# Designing a minibinder for the phosphohistidine phosphatase SixA

The target is the phosphohistidine phosphatase SixA from Oceanospirillales.

Target sequence: MIELYLLRHGEAEPRATHDSQRRLTPHGQAEVLAAAEHLPAQLDVLLHSPYLRTHESALQVLKQRSASTVQVADWLTPEAPVDMALEQLSQYSGSVLLVTHNPLVSYLAARLSGQSVNQTSFGTGSLAHLQGDDVLPANLSFAWL

Starting binder: MKFTELDREFFEAFLARYGHIPPEDLTGDELEEYRFFVGRAGDEEDPIMRRARERFEEYERNR

Folding the sequences together gives this model.
């Protein structure tokens, strides 16, 4: 049984010295704080990509919610192959939050739920809940939170 | 990295929503997606995607 939460990072500044170092805007921080109200009070695992905007989004979540484990996951980068991310994710159970990027977050939602592109496209700060027995294609329910 | 069927479907959806907006009017996060899809599509023969790449590359040269 997995309770999977997918969060696309909040709105980020348009530029930085390196793209991985773009910070959240004040609006992006607010987006994530609002989304976090829909998460359970306690998560088993929070995983975020190594990019600053996902790390900062995770920190906004943690202002309101807790997680037993918080880790950086290299398989959550924007260009990470969706099938690799599915393989890594299959190792987890319980309540899991992934803080990641488009297009990967949208691809994960589409593959796991079997929903269409139009039903699984994430904006910044969008949060979705997927649940089911196993991390398998078209096997999890899907709801926007 | 290969241009997958998912890449194509999501790029088409992206262009349906944002393709009529000049790149200079997009947000940084919309430009990030645009850059991802253009890079993944590469020399894709699809005329709409090729035109999108050309517009984005011109924007990048002139900003």
């Amino acid at each position: 049984m997995i309770e999977l939460y997918l969060l696309r990072h909040g709105e980020a500044e348009p530029r930085a010295t390196h793209d991985s170092q773009r910070r959240l805007t004040p609006h992006g921080q607010a987006e994530v704080l609002a989304a976090a109200e829909h998460l359970p009070a306690q998560l088993d695992v929070l995983l975020h990509s190594p990019y600053l905007r996902t790390h900062e989004s995770a920190l906004q979540v943690l202002k309101q919610r807790s997680a037993s484990t918080v880790q950086v996951a290299d398989w959550l980068t924007p260009e990470a192959p969706v099938d690799m991310a599915l393989e890594q994710l299959s190792q987890y159970s319980g309540s899991v939050l992934l803080v990641t990027h488009n297009p990967l977050v949208s691809y994960l939602a589409a593959r796991l739920s079997g929903q269409s592109v139009n039903q699984t496209s994430f904006g910044t700060g969008s949060l979705a809940h997927l649940q089911g027995d196993d991390v398998l294609p078209a096997n999890l329910s899907f709801a926007w939170l | 990295m290969k241009f997958t069927e998912l890449d194509r479907e999501f790029f088409e959806a992206f262009l349906a929503r944002y393709g009529h907006i000049p790149p200079e009017d997009l947000t940084g996060d919309e430009l990030e997606e645009y850059r991802f899809f253009v890079g993944r599509a590469g020399d894709e023969e699809d005329p709409i995607m090729r035109r999108a790449r050309e517009r984005f590359e011109e924007y990048e040269r002139n900003r």

Every structure and every change in binding described here is a computed prediction, not a measurement.

## 1. T27→E

Would the binder be predicted to bind better or worse after T27→E? Better, and this mutant becomes the template, the design on which further substitutions are made.

T27 sits in a binder loop and makes no lasting contact with the target. E27 lies against target P14 and forms a salt bridge with target R15, so its extra length and negative charge probably both help. Nearby, binder G28 gains a backbone hydrogen bond with target P14 and binder D29 pairs with target R8, though binder E32 loses its salt bridge to target R22.

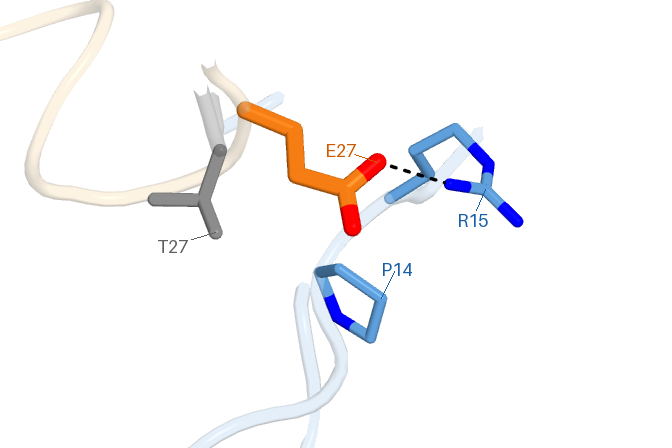
T27→E beside target P14 and R15, with the old side chain in gray, the new one in orange and target residues in blue. Only one of the repeated predictions is pictured each time, with dashes for its possible hydrogen bonds; the text goes by what most predictions agree on, which may be fewer bonds.

## 2. D7→E, E30→F, E32→W and F36→L

Relative to the template, would D7→E, E30→F, E32→W and F36→L together be expected to raise or lower binding? Lower it sharply, most likely, so the template stays.

In the template's first helix, D7 hydrogen-bonds to target Y107. In its second, E30 grazes target R8, E32 lies near the like-charged target D19, and F36 rests on target E79 and P103. The mutant cannot be placed reliably on the target, and the loss cannot be assigned to any one substitution.

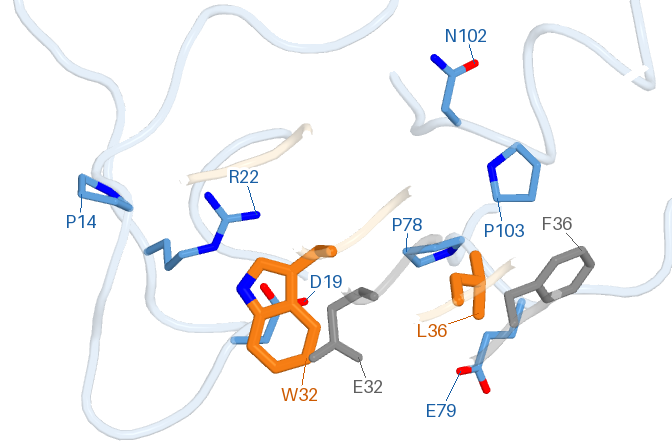
F36→L and E32→W, with target residues including D19, R22, E79 and P103.

## 3. M1→Q, D7→E, D29→N and E33→L

Is the mutant with M1→Q, D7→E, D29→N and E33→L predicted to retain less affinity than the template? Yes, far less, and it is dropped.

Beforehand, binder M1 touches target P81, binder D7 bonds to target Y107, and binder E33 brushes target R8, N102 and P103. Binder D29 forms salt bridges with target R8, R22 and R53. Removing negative charge beside these arginines is a plausible cause, but the substitutions come together and yield no dependable complex to inspect.

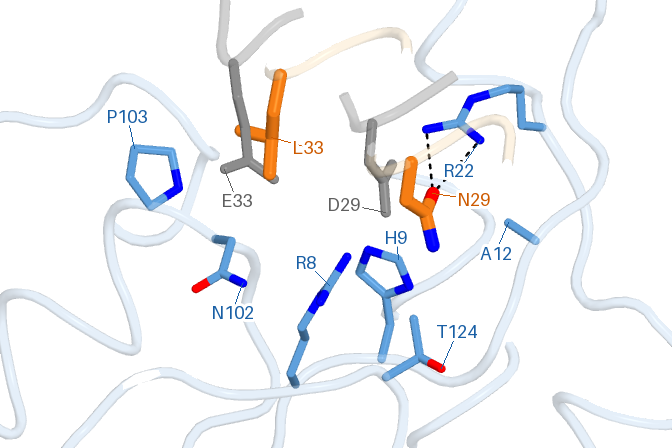
D29→N and E33→L, with target residues including R8, R22, N102 and P103.

## 4. F36→Y

In what direction, if any, would F36→Y move predicted binding? Steeply downward, so the template keeps F36.

The binder's phenylalanine ring lies against target E79 and P103. Tyrosine adds only a hydroxyl, yet no convincing bound arrangement emerges. The spot may have little room for a longer side chain, or may offer a polar tip no suitable partner.

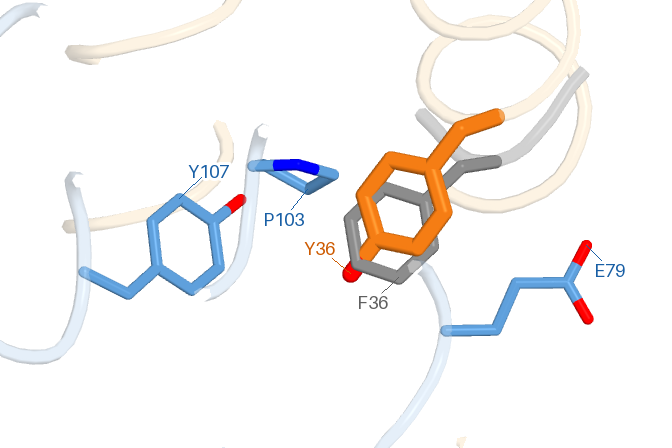
F36→Y with target E79, P103 and Y107.

## 5. E30→D

Would the binder be expected to bind better or worse after E30→D? Much worse, apparently, and the template is unchanged.

Binder E30 only skims target R8. Aspartate keeps the charge on a side chain one carbon shorter, but the mutant's position on the target becomes uncertain. Such a faint contact does not explain so large a loss.

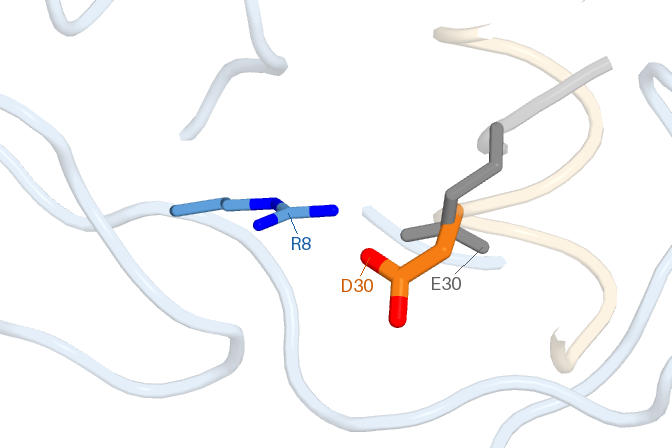
E30→D with target R8.

## 6. D29→T

Compared with the template, would D29→T be expected to raise or lower binding? Lower it greatly, most likely, so D29 stays.

From the binder's second helix, D29 pairs with the cluster formed by target R8, R22 and R53. Threonine can form hydrogen bonds but has no charge to offer these arginines. Losing the salt bridges is the likely cause, although the mutant gives no trustworthy structure to confirm it.

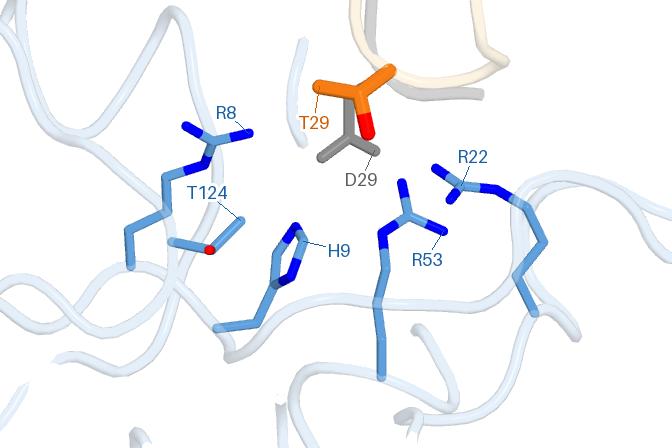
D29→T with target R8, H9, R22, R53 and T124.

## 7. E27→P

Does the E27→P mutant retain less predicted affinity than the template? Yes, it retains less, and it is set aside.

E27 reaches target P14 and R15, whereas proline makes no steady contact. The binder's first helix also sits differently, with L6 losing target R111 and D7 no longer nestling against target Y107. The missing salt bridge probably matters, as the comparison with threonine also suggests.

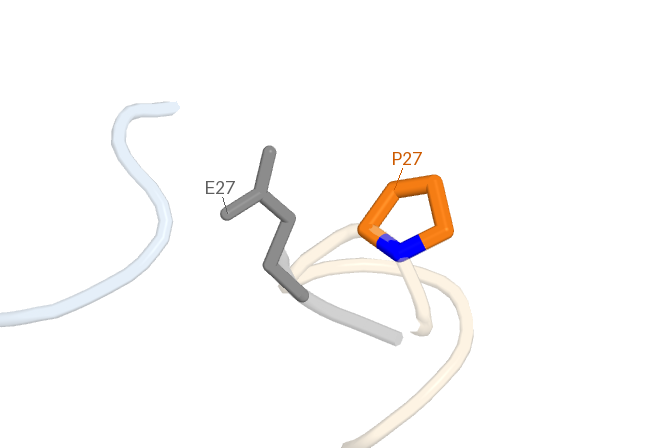
E27→P in the binder loop, with no target residue close enough to be drawn.

## 8. D29→E

In what direction, if any, would D29→E move computed binding? Far downward, and the template keeps its aspartate.

Glutamate carries the same charge that D29 presents to target R8, R22 and R53, yet the mutant has no reliable placement. Since neutral threonine also fares badly, this position appears to need both the charge and the short reach of aspartate.

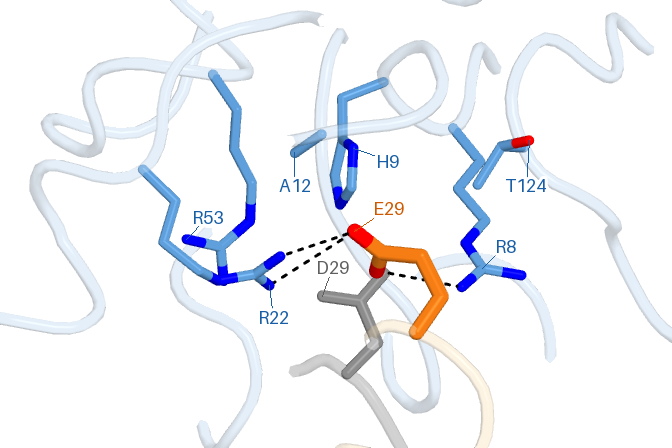
D29→E with target residues including R8, R22 and R53.

## 9. E33→V

Would the binder be predicted to bind better or worse after E33→V? Far worse, apparently, so E33 remains.

In the template, E33 lightly touches target R8, N102 and P103, while valine keeps only a slight touch on N102. Elsewhere, binder M1 loses target P81 and binder F10 gains target N102 and P103. A short, branched, nonpolar side chain probably suits the surroundings of an arginine poorly, and valine is also less favorable in a helix.

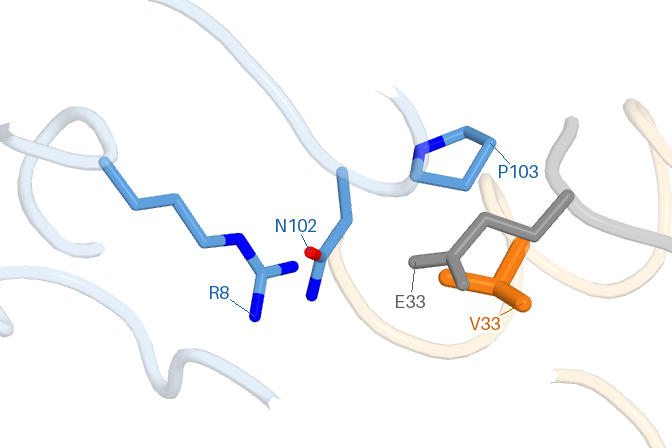
E33→V with target R8, N102 and P103.

## 10. E27→V

Relative to the template, would E27→V be expected to raise or lower binding? Lower it a great deal, most likely, and the mutant is discarded.

Valine keeps neither the contact with target P14 nor the salt bridge with target R15, and binder M1 comes away from target P81. Threonine, proline and valine all fall short of glutamate here, which points to the value of a long, acidic side chain. The contacts do not clearly show why valine costs more than proline.

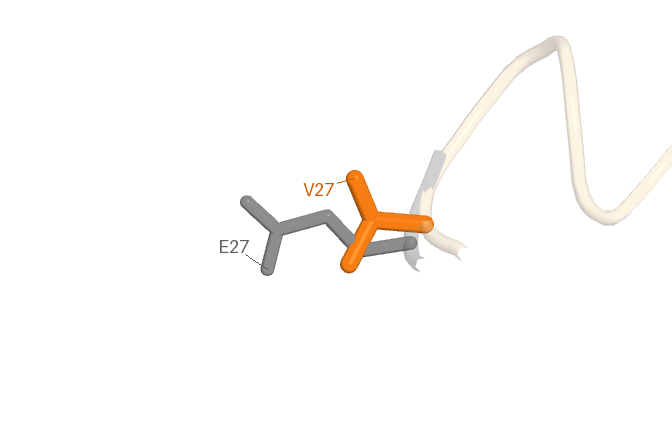
E27→V in the binder loop, with no target residue near enough to appear.

## 11. F36→L

Is the F36→L mutant predicted to retain less affinity than the template? No, it holds more, and it becomes the new template.

Leucine rests on target E79 and P103, just as phenylalanine does. Binder E9 gains a hydrogen bond to the backbone of target V117, and binder F10 trades target A110 for N102 and P103. Similar changes at F10 occur in poorer mutants, so they are unlikely to explain the gain alone.

Together with the tyrosine result, this suggests that a compact nonpolar side chain fits position 36 best. The same substitution is part of mutant 2, which shows how a poor combination can hide a useful change.

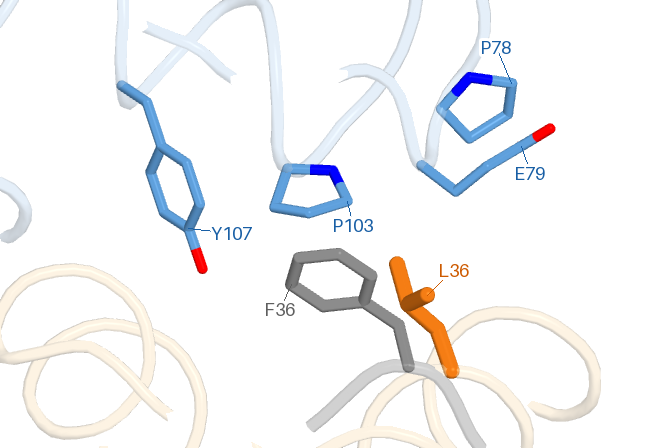
F36→L with target P78, E79, P103 and Y107.

## 12. A13→N

In what direction, if any, would A13→N move predicted binding? It stays about where it is, and the template keeps A13.

On the binder's first helix, alanine just reaches target N118, and asparagine forms a hydrogen bond with it. A new hydrogen bond need not be a net gain, perhaps because both partners give up bonds to water to make it.

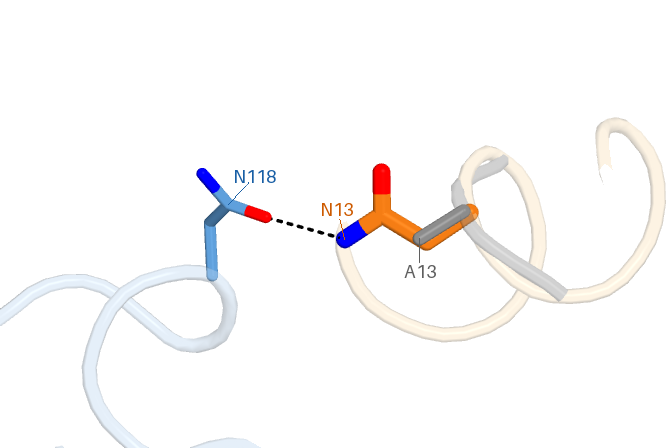
A13→N with target N118.

## 13. A13→L, E30→D, F37→L and M49→I

Would the binder be expected to bind better or worse after A13→L, E30→D, F37→L and M49→I? Better, and all four pass into the template.

Where binder A13 only grazes target N118, L13 settles against target V117 and N118. Binder L37 brushes target Y107, whereas F37 has no steady contact in the preceding template. Position 30 and position 49, in the binder's third helix, make no lasting contact before or after.

The added packing at position 13 is the most visible explanation, but no mutant isolates it. E30→D, so costly alone in mutant 5, is tolerated here, which suggests that its effect depends on the surrounding sequence.

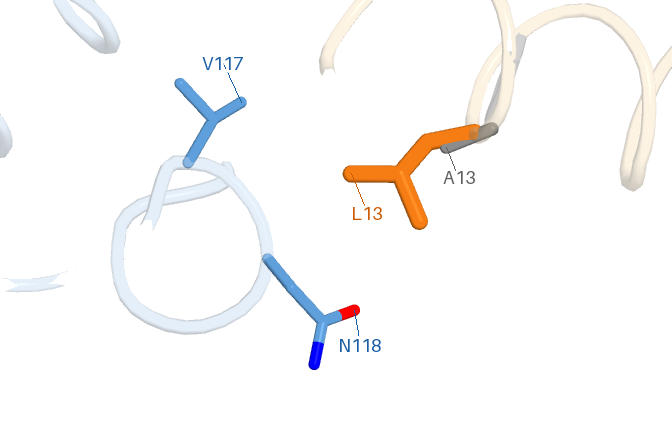
A13→L with target V117 and N118.

## 14. E45→D

Compared with the template, would E45→D be expected to raise or lower binding? Neither; it would likely leave binding much the same, so E45 stays.

This binder loop position has no steady contact with the target as either residue. Shortening the side chain while keeping its charge presumably changes little that the target can sense.

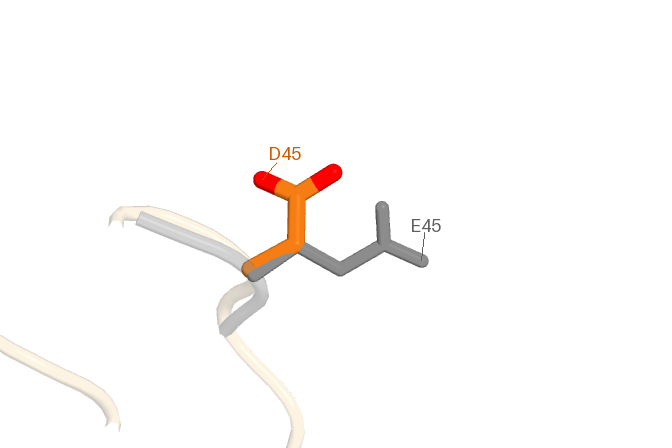
E45→D in a binder loop, with no target residue close enough to be shown.

## 15. L6→K, G28→Q, E33→L and L37→A

Does the mutant with L6→K, G28→Q, E33→L and L37→A retain less computed affinity than the template? Yes, far less, and none of these is kept.

In the template, L6 lies against target Y107 and L37 grazes it, G28 shares a backbone hydrogen bond with target P14, and E33 forms a salt bridge with target R8. The mutant has no credible bound structure. Lysine brings charge to a nonpolar contact, glutamine may restrict the loop, leucine removes an acid, and alanine removes bulk. Any of these could contribute.

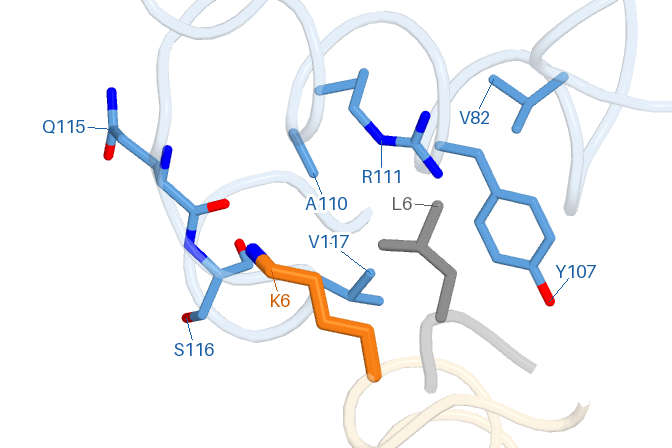
L6→K with target residues including Y107, A110, R111 and V117.

## 16. F10→Y, E24→A, L37→A and R53→K

In what direction, if any, would the binder substitutions F10→Y, E24→A, L37→A and R53→K move predicted binding? Strongly downward, so the template stands.

Binder Y10 keeps the contacts of F10 with target P103, S106, Y107 and V117 but loses N102. Binder A37 no longer reaches target Y107, and binder E9 loses its hydrogen bond to target V117. Binder positions 24 and 53 have no steady contact in either design. The added hydroxyl may unsettle the first helix, or the other substitutions may affect the binder's fold, but their effects cannot be separated.

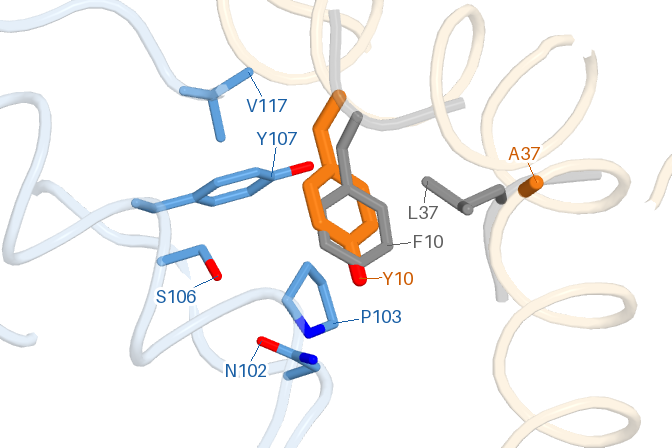
F10→Y and L37→A with target N102, P103, S106, Y107 and V117.

## The resulting design

The best design overall is mutant 13, which is predicted to bind far better than the starting binder and has a confidently modelled interface. It carries A13→L, T27→E, E30→D, F36→L, F37→L and M49→I.

Final binder: MKFTELDREFFELFLARYGHIPPEDLEGDDLEEYRLLVGRAGDEEDPIIRRARERFEEYERNR

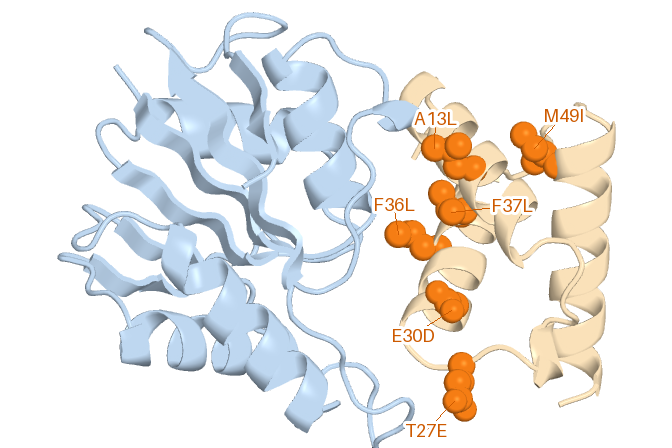
The whole final complex, with the target in pale blue, the binder in pale orange and the side chains that differ from the start as orange spheres.

## What SixA wants from a binder

The predictions favor precisely placed acids facing the target's arginines. Binder position 29 prefers aspartate for target R8, R22 and R53, position 27 prefers glutamate for target R15, and position 33 prefers glutamate for target R8. Binder G28 adds a backbone hydrogen bond to target P14, though it is never changed alone.

They also favor nonpolar side chains over the target surface around P103, Y107 and V117. Leucine is the best residue tried at binder position 36. Binder L6, F10 and L13 cover more of this surface, although the evidence for them comes only from contacts and combined substitutions.

The predictions argue against uncharged residues at binder positions 27, 29 and 33, a longer acid at 29, and tyrosine at 36. Even a conservative substitution needs checking, since E30→D fares badly alone in an earlier template yet belongs to the best design.